A lone tyrosine, set on a strand among helices and loops rich in proline and alanine, is the most distinctive residue of the site considered here on cytidine deaminase. All structures and effects on binding below come from a prediction model, not from laboratory tests.

Target sequence: MSTTPPLPPPQTTTTEPPQNLHGLSPAQFALLKQKTLSAKSHAYCPYSRFPVGACLLAAPPQATAAAAEPATYITGANVENASYPTGICAERTALAKAVTDGHRAFAALAVAADTETPASPCGMCRQFVREFCAADMPVFMFDREGGCVVVTLGELLPMSFGPEQLLGREGGERA

Starting minibinder, the initial running best: NKLYDEMIEKYKDSPTNVEIFLYFLDNWDTDPDLKELLTYYSKEEQRILKEFRKYLKKYVEEQQQ

Predicted starting complex, target first:
């Protein structure tokens, strides 16, 4: 029965959504939440047994898209590796897919994990996301129950980025 | 019934959830994201959502006397 997410109409669960949806309509938020929670089932995580799902909302749809077509949502899930540094977090899989599909502007990112409190993106994932996403983009974080915290990407990345950008490291290795 | 009464009890204490569901009542047939959201639910679950929508709408109208 893992295919049956919480049954909200869309918010019939016991969890309270954030007061500020950062410009998303209630339908966009609910669909983003549903897709993010469902994406956990696509994780490859035999080593941690800790599935993480992610979903990006591409830049807001045009008026005709809002009237006739849903917005564009791109999901991802973590893909682990026996050599842990070569694993790919959920946010990165979603973003890589979205970028290679031609998307360059995003209205929101969501992540979900099986945690008691909302999970945040890891440090490498935050840096990867920063490459393509504005500092004011909302990041929605869901826990196991669908409880949600939202902050901006800039709030997840401290204002001080440290001297590593100034150290002249050769090759600018992938973060 | 018991399920809907429990759901109403939760809704009345959560203004954000009430606002979201009222948006869905107003936009059920026109919002393409809502239409796509509903595809994640079985026919039975969609029937329950429609029944709950009617039940909640009646409750809200009774509170506005």
């Amino acid at each position: 029965m893992s295919t049956t997410p919480p049954l909200p109409p869309p918010q019939t669960t016991t969890t309270e959504p954030p007061q500020n949806l950062h410009g998303l309509s209630p339908a966009q938020f609910a669909l983003l939440k549903q897709k993010t929670l469902s994406a956990k089932s696509h994780a490859y995580c035999p080593y941690s047994r800790f599935p993480v799902g992610a979903c990006l909302l591409a830049a807001p749809p045009q008026a005709t898209a809002a009237a006739a077509e849903p917005a564009t949502y791109i999901t991802g899930a973590n893909v682990e590796n026996a050599s842990y540094p070569t694993g790919i977090c959920a946010e990165r899989t979603a973003l890589a897919k979205a970028v290679t599909d031609g998307h360059r502007a995003f209205a929101a990112l969501a992540v979900a994990a099986d945690t008691e409190t909302p999970a945040s993106p890891c440090g490498m994932c935050r840096q990867f996301v920063r490459e393509f996403c504005a500092a004011d983009m909302p990041v929605f974080m869901f826990d196991r129950e669908g409880g949600c915290v939202v902050v901006t990407l800039g709030e997840l990345l401290p204002m001080s980025f440290g001297p590593e950008q100034l150290l002249g490291r050769e090759g600018g290795e992938r973060a | 019934n018991k399920l809907y009464d429990e759901m109403i009890e939760k809704y009345k204490d959560s203004p954000t959830n009430v606002e979201i569901f009222l948006y869905f009542l107003d936009n059920w047939d026109t919002d393409p994201d809502l239409k796509e959201l509903l595809t994640y639910y079985s026919k039975e679950e969609q029937r329950i959502l429609k029944e709950f929508r009617k039940y909640l709408k009646k409750y809200v109208e009774e509170q506005q006397q």

## Step 1: D33H

Q: What does D33H do in the binder's third helix?

A: It ranks worse. An acid gives way to an imidazole ring, but the model places neither this variant nor the starting design reliably on the target, so no contacts can be compared.

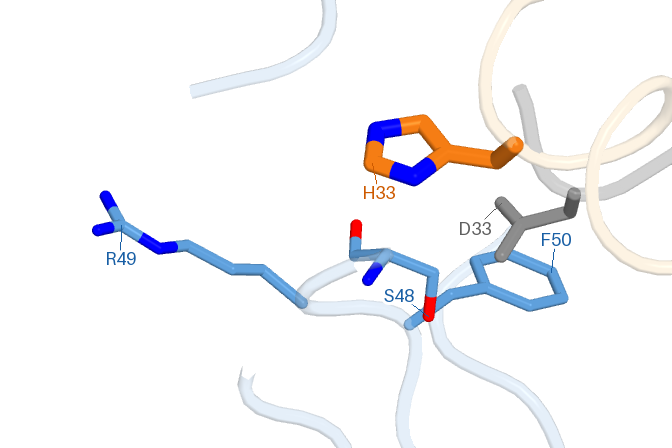
D33H near target S48, R49 and F50, with the old side chain gray, the new one orange and target residues blue. The close-ups each come from a single predicted structure, whose polar contacts are dashed; the text goes by what most predictions agree on, which may be fewer bonds.

## Step 2: D33M

Q: How does a flexible, nonpolar side chain fare there, with D33M?

A: Predicted affinity decreases. The binder's placement is still uncertain, and D33 stays.

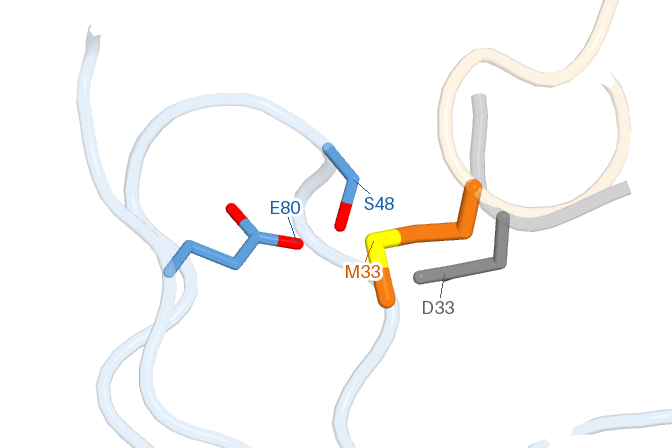
D33M with target S48 and E80.

## Step 3: L37V

Q: What follows from L37V, one turn along that helix?

A: The variant is a poorer predicted binder. Valine is shorter and less suited to helices, though no dependable pose shows whether either matters.

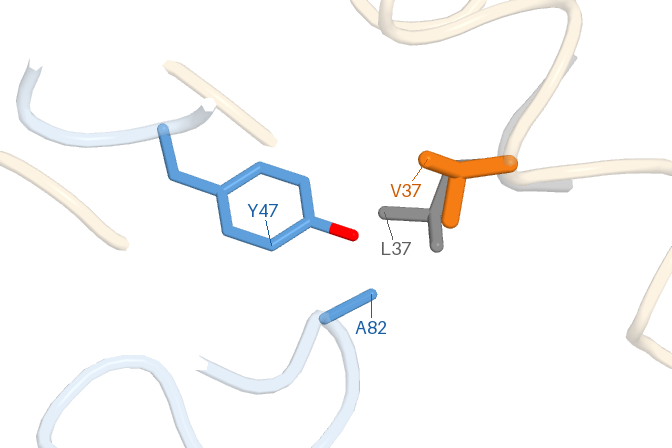
L37V with target Y47 and A82.

## Step 4: N17E

Q: What happens when N17E puts a charge in the binder's second helix?

A: It is expected to reduce affinity. With the docking unresolved, the loss cannot be traced to any target residue.

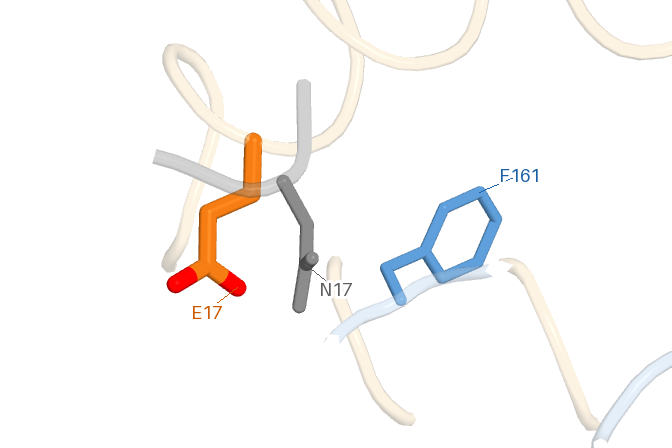
N17E with target F161.

## Step 5: E36W

Q: How does E36W, in the third helix, compare?

A: It is inferior by the score. Trading a carboxylate for a bulky aromatic ring leaves the binding arrangement in doubt.

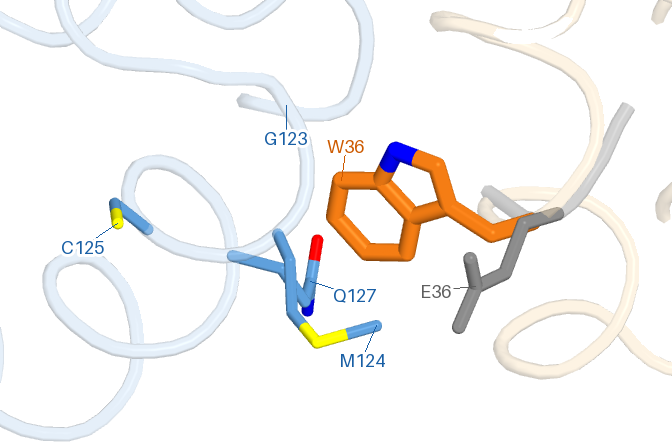
E36W with target G123, M124, C125 and Q127.

## Step 6: L37Y

Q: And a larger side chain at binder position 37, with L37Y?

A: This ranks worse, again without a trustworthy pose. Leucine is preferred here to both valine and tyrosine.

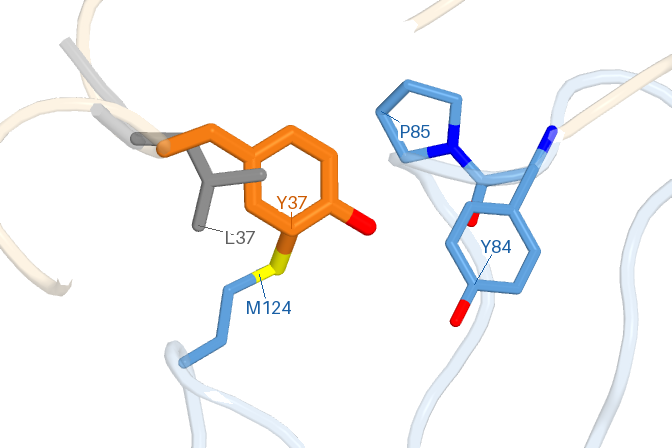
L37Y with target Y84, P85 and M124.

## Step 7: Y23A

Q: What comes of trimming a ring from the second helix with Y23A?

A: Predicted affinity falls. No reliable contacts are available to explain it, and the starting design remains the running best.

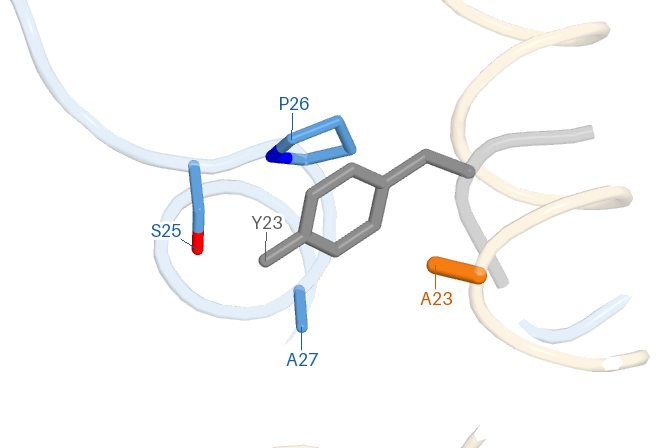
Y23A with target S25, P26 and A27.

## Step 8: T16N

Q: What does T16N do in the same helix?

A: It is expected to enhance affinity and becomes the running best. Where the T16 design had no settled placement, binder N16 hydrogen-bonds to target E16 and the backbone of P17, and rests against E16, P17 and Q19. An amide can both donate and accept hydrogen bonds, which plausibly suits the exposed polar groups of this loop.

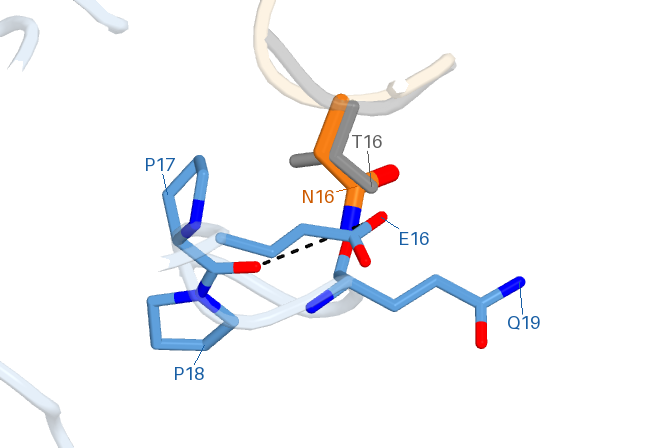
T16N with target E16, P17, P18 and Q19.

## Step 9: F24T

Q: With N16 in place, what is the effect of F24T in the second helix?

A: The design ranks far worse. Binder F24 lay against target P26 and A27, whereas the T24 variant cannot be placed with confidence. A small polar group probably cannot replace the ring against this nonpolar stretch of helix.

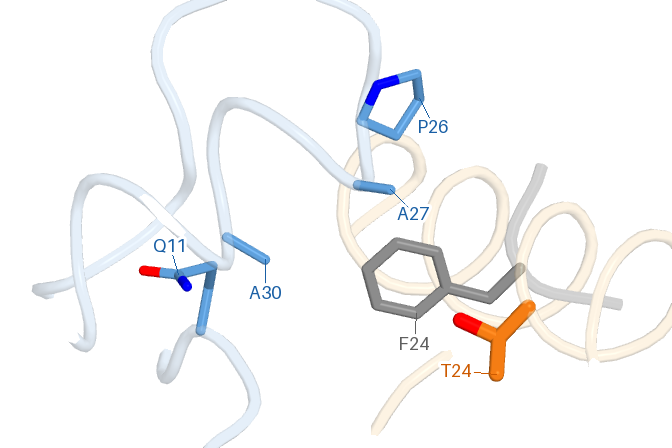
F24T with target Q11, P26, A27 and A30.

## Step 10: Y41L

Q: How does Y41L fare in the loop after the binder's third helix?

A: Predicted affinity drops sharply. Binder Y41 leaned on target P10, and with leucine the whole pose becomes uncertain. Aromatic rings pair well with proline, which may be what leucine lacks.

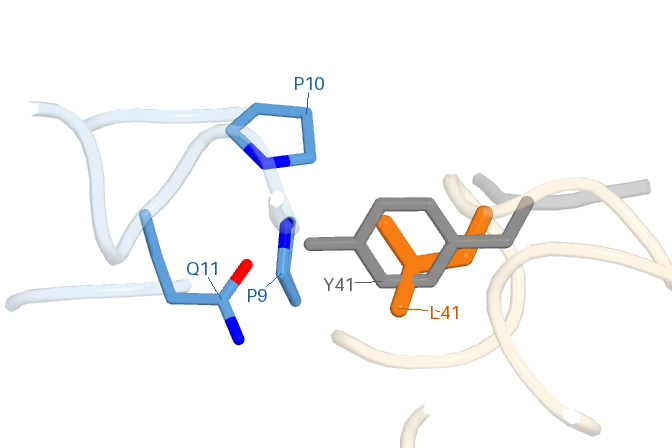
Y41L with target P9, P10 and Q11.

## Step 11: Y11F

Q: What if Y11F removes a hydroxyl from the binder's first helix?

A: The result is a poorer predicted binder. Y11 touched target T13, while the F11 variant has no dependable placement. The hydroxyl seems to matter, although no hydrogen bond to the target accounts for it.

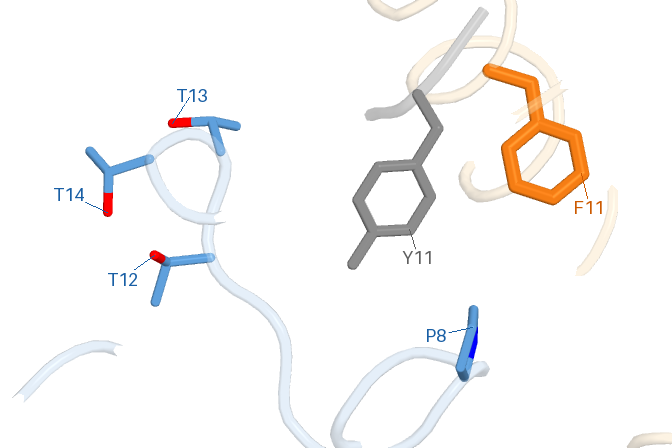
Y11F with target P8, T12, T13 and T14.

## Step 12: N17Q

Q: What does lengthening an amide in the second helix with N17Q do?

A: Predicted affinity increases, making T16N/N17Q the running best. Q17 sits against target P17 just as N17 did. Elsewhere, binder N16 gains a backbone hydrogen bond to target E16 and binder E36 meets target P70, while binder F24 leaves target P26.

The longer side chain may let the helix settle against the loop. The similarly sized glutamate ranked worse in the starting design, so neutrality may matter too, perhaps because target E16 is acidic.

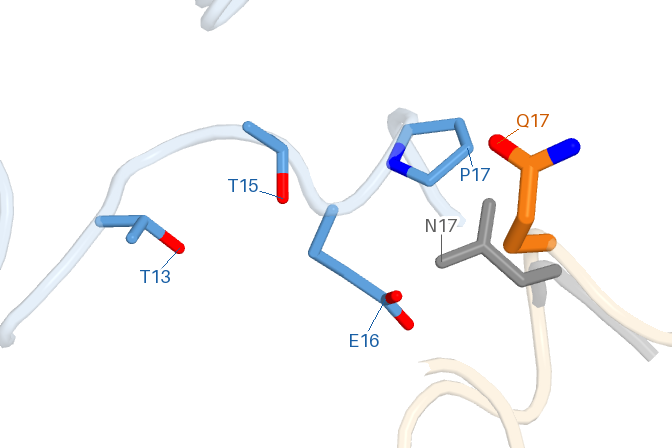
N17Q with target T13, T15, E16 and P17.

## Step 13: N16V

Q: How does a nonpolar residue at binder position 16 do, with N16V?

A: It is far inferior by the score. N16 hydrogen-bonded to target E16 and P17 and nestled against Q19, but with valine no convincing pose remains. Valine resembles the original threonine in shape, and both lack the amide that appears to secure this loop.

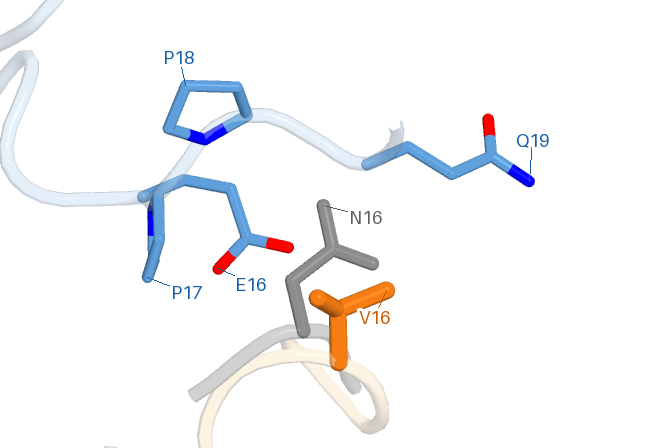
N16V with target E16, P17, P18 and Q19.

## Step 14: R53L

Q: What is the result of R53L in the binder's fourth helix?

A: It is a far better predicted binder, and T16N/N17Q/R53L becomes the running best. Neither arginine nor leucine keeps a consistent contact with the target. Binder Q17 gains a backbone hydrogen bond to target E16, while binder Y23, F24 and E36 lose touch with target S25, A27 and P70, respectively.

These shifts do not explain so large a gain. Leucine might steady the binder's own fold, but that is conjecture.

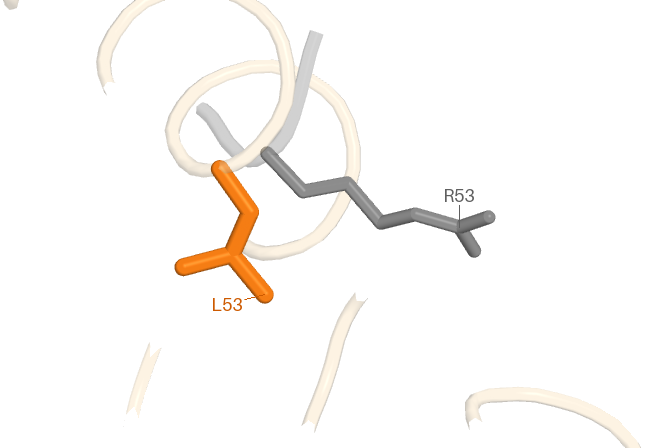
R53L, with no target residue close enough to be drawn.

## Step 15: E36N

Q: What happens when E36N swaps an acid for a shorter amide in the third helix?

A: The substitution is expected to reduce affinity. Binder E36 lay against target L31 and formed a salt bridge with target K35. N36 keeps only the L31 contact, so the lost charge pair is the likely cost. Tryptophan, also uncharged, ranked worse here earlier.

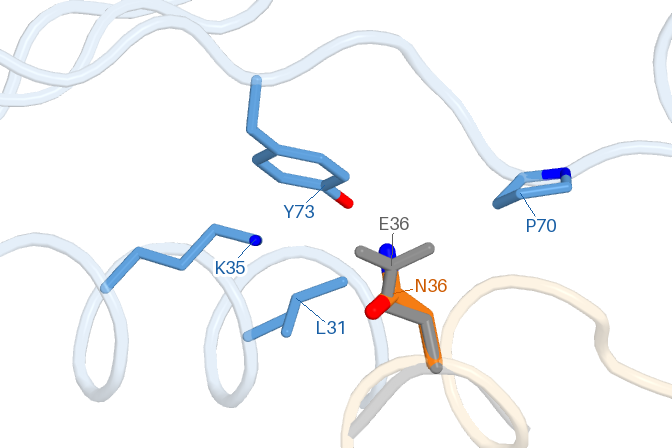
E36N with target L31, K35, P70 and Y73.

## Step 16: L37A

Q: How does L37A compare at the neighbouring binder position?

A: It ranks far worse. L37 covered target A30, L31 and Q34, whereas alanine reaches only L31. New contacts of binder Q17, F24 and L49 with target Q11, P26 and P8, respectively, do not compensate. Given the earlier valine and tyrosine results, leucine's particular length and shape seem to suit this helix face.

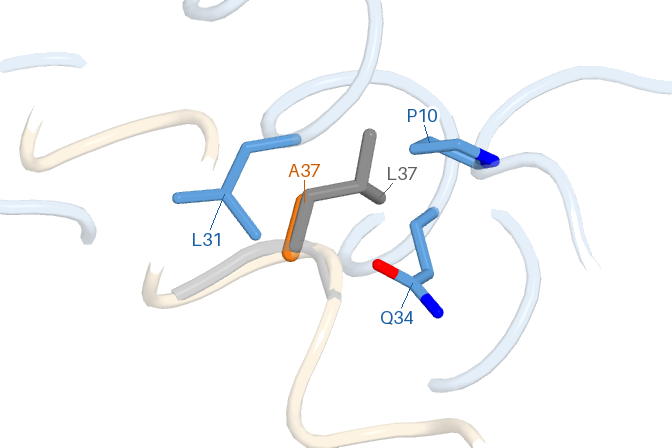
L37A with target P10, L31 and Q34.

## What the predictions favor

The best design overall is T16N/N17Q/R53L, which ranks far better than the start and has a confidently predicted interface.

Final sequence: NKLYDEMIEKYKDSPNQVEIFLYFLDNWDTDPDLKELLTYYSKEEQRILKEFLKYLKKYVEEQQQ

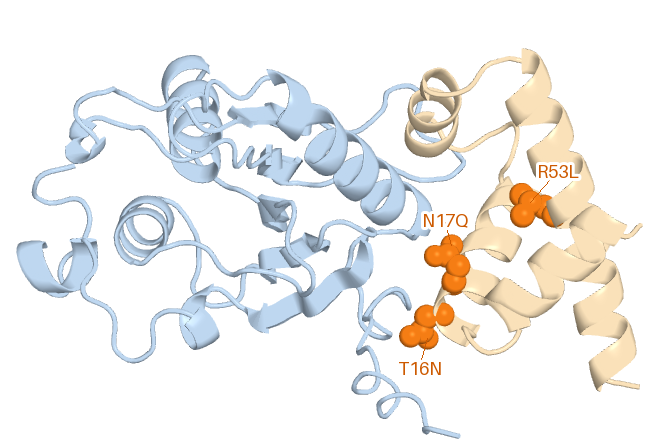
The final complex, with the target pale blue, the binder pale orange and side chains that differ from the start as orange spheres.

At the target loop around E16 and P17, the predictions favor neutral amides: asparagine at binder position 16 for hydrogen bonding, and glutamine at 17.

The target helix from P26 to K35 calls for substantial nonpolar side chains. Binder I20 meets P26 and F29 as well as the loop's P17, Y23 covers P26 and A27, F24 meets A30, and L37 spans A30, L31 and Q34.

Polar groups complete the interface. Binder E36 pairs with target K35, to which binder Y40 also hydrogen-bonds. Binder D33 hydrogen-bonds to the lone tyrosine, target Y73, and to the backbone of A71, while binder P32 rests on target A67, E69 and P70. Binder I20, P32 and Y40 were never varied, so their roles rest on the modelled structure alone.

Outside these contacts, the predictions favor leucine at binder position 53 and keeping the tyrosines at 11 and 41. They disfavor threonine or valine at 16, glutamate at 17, shrinking Y23 or F24, resizing L37, and removing the acid at 33 or 36.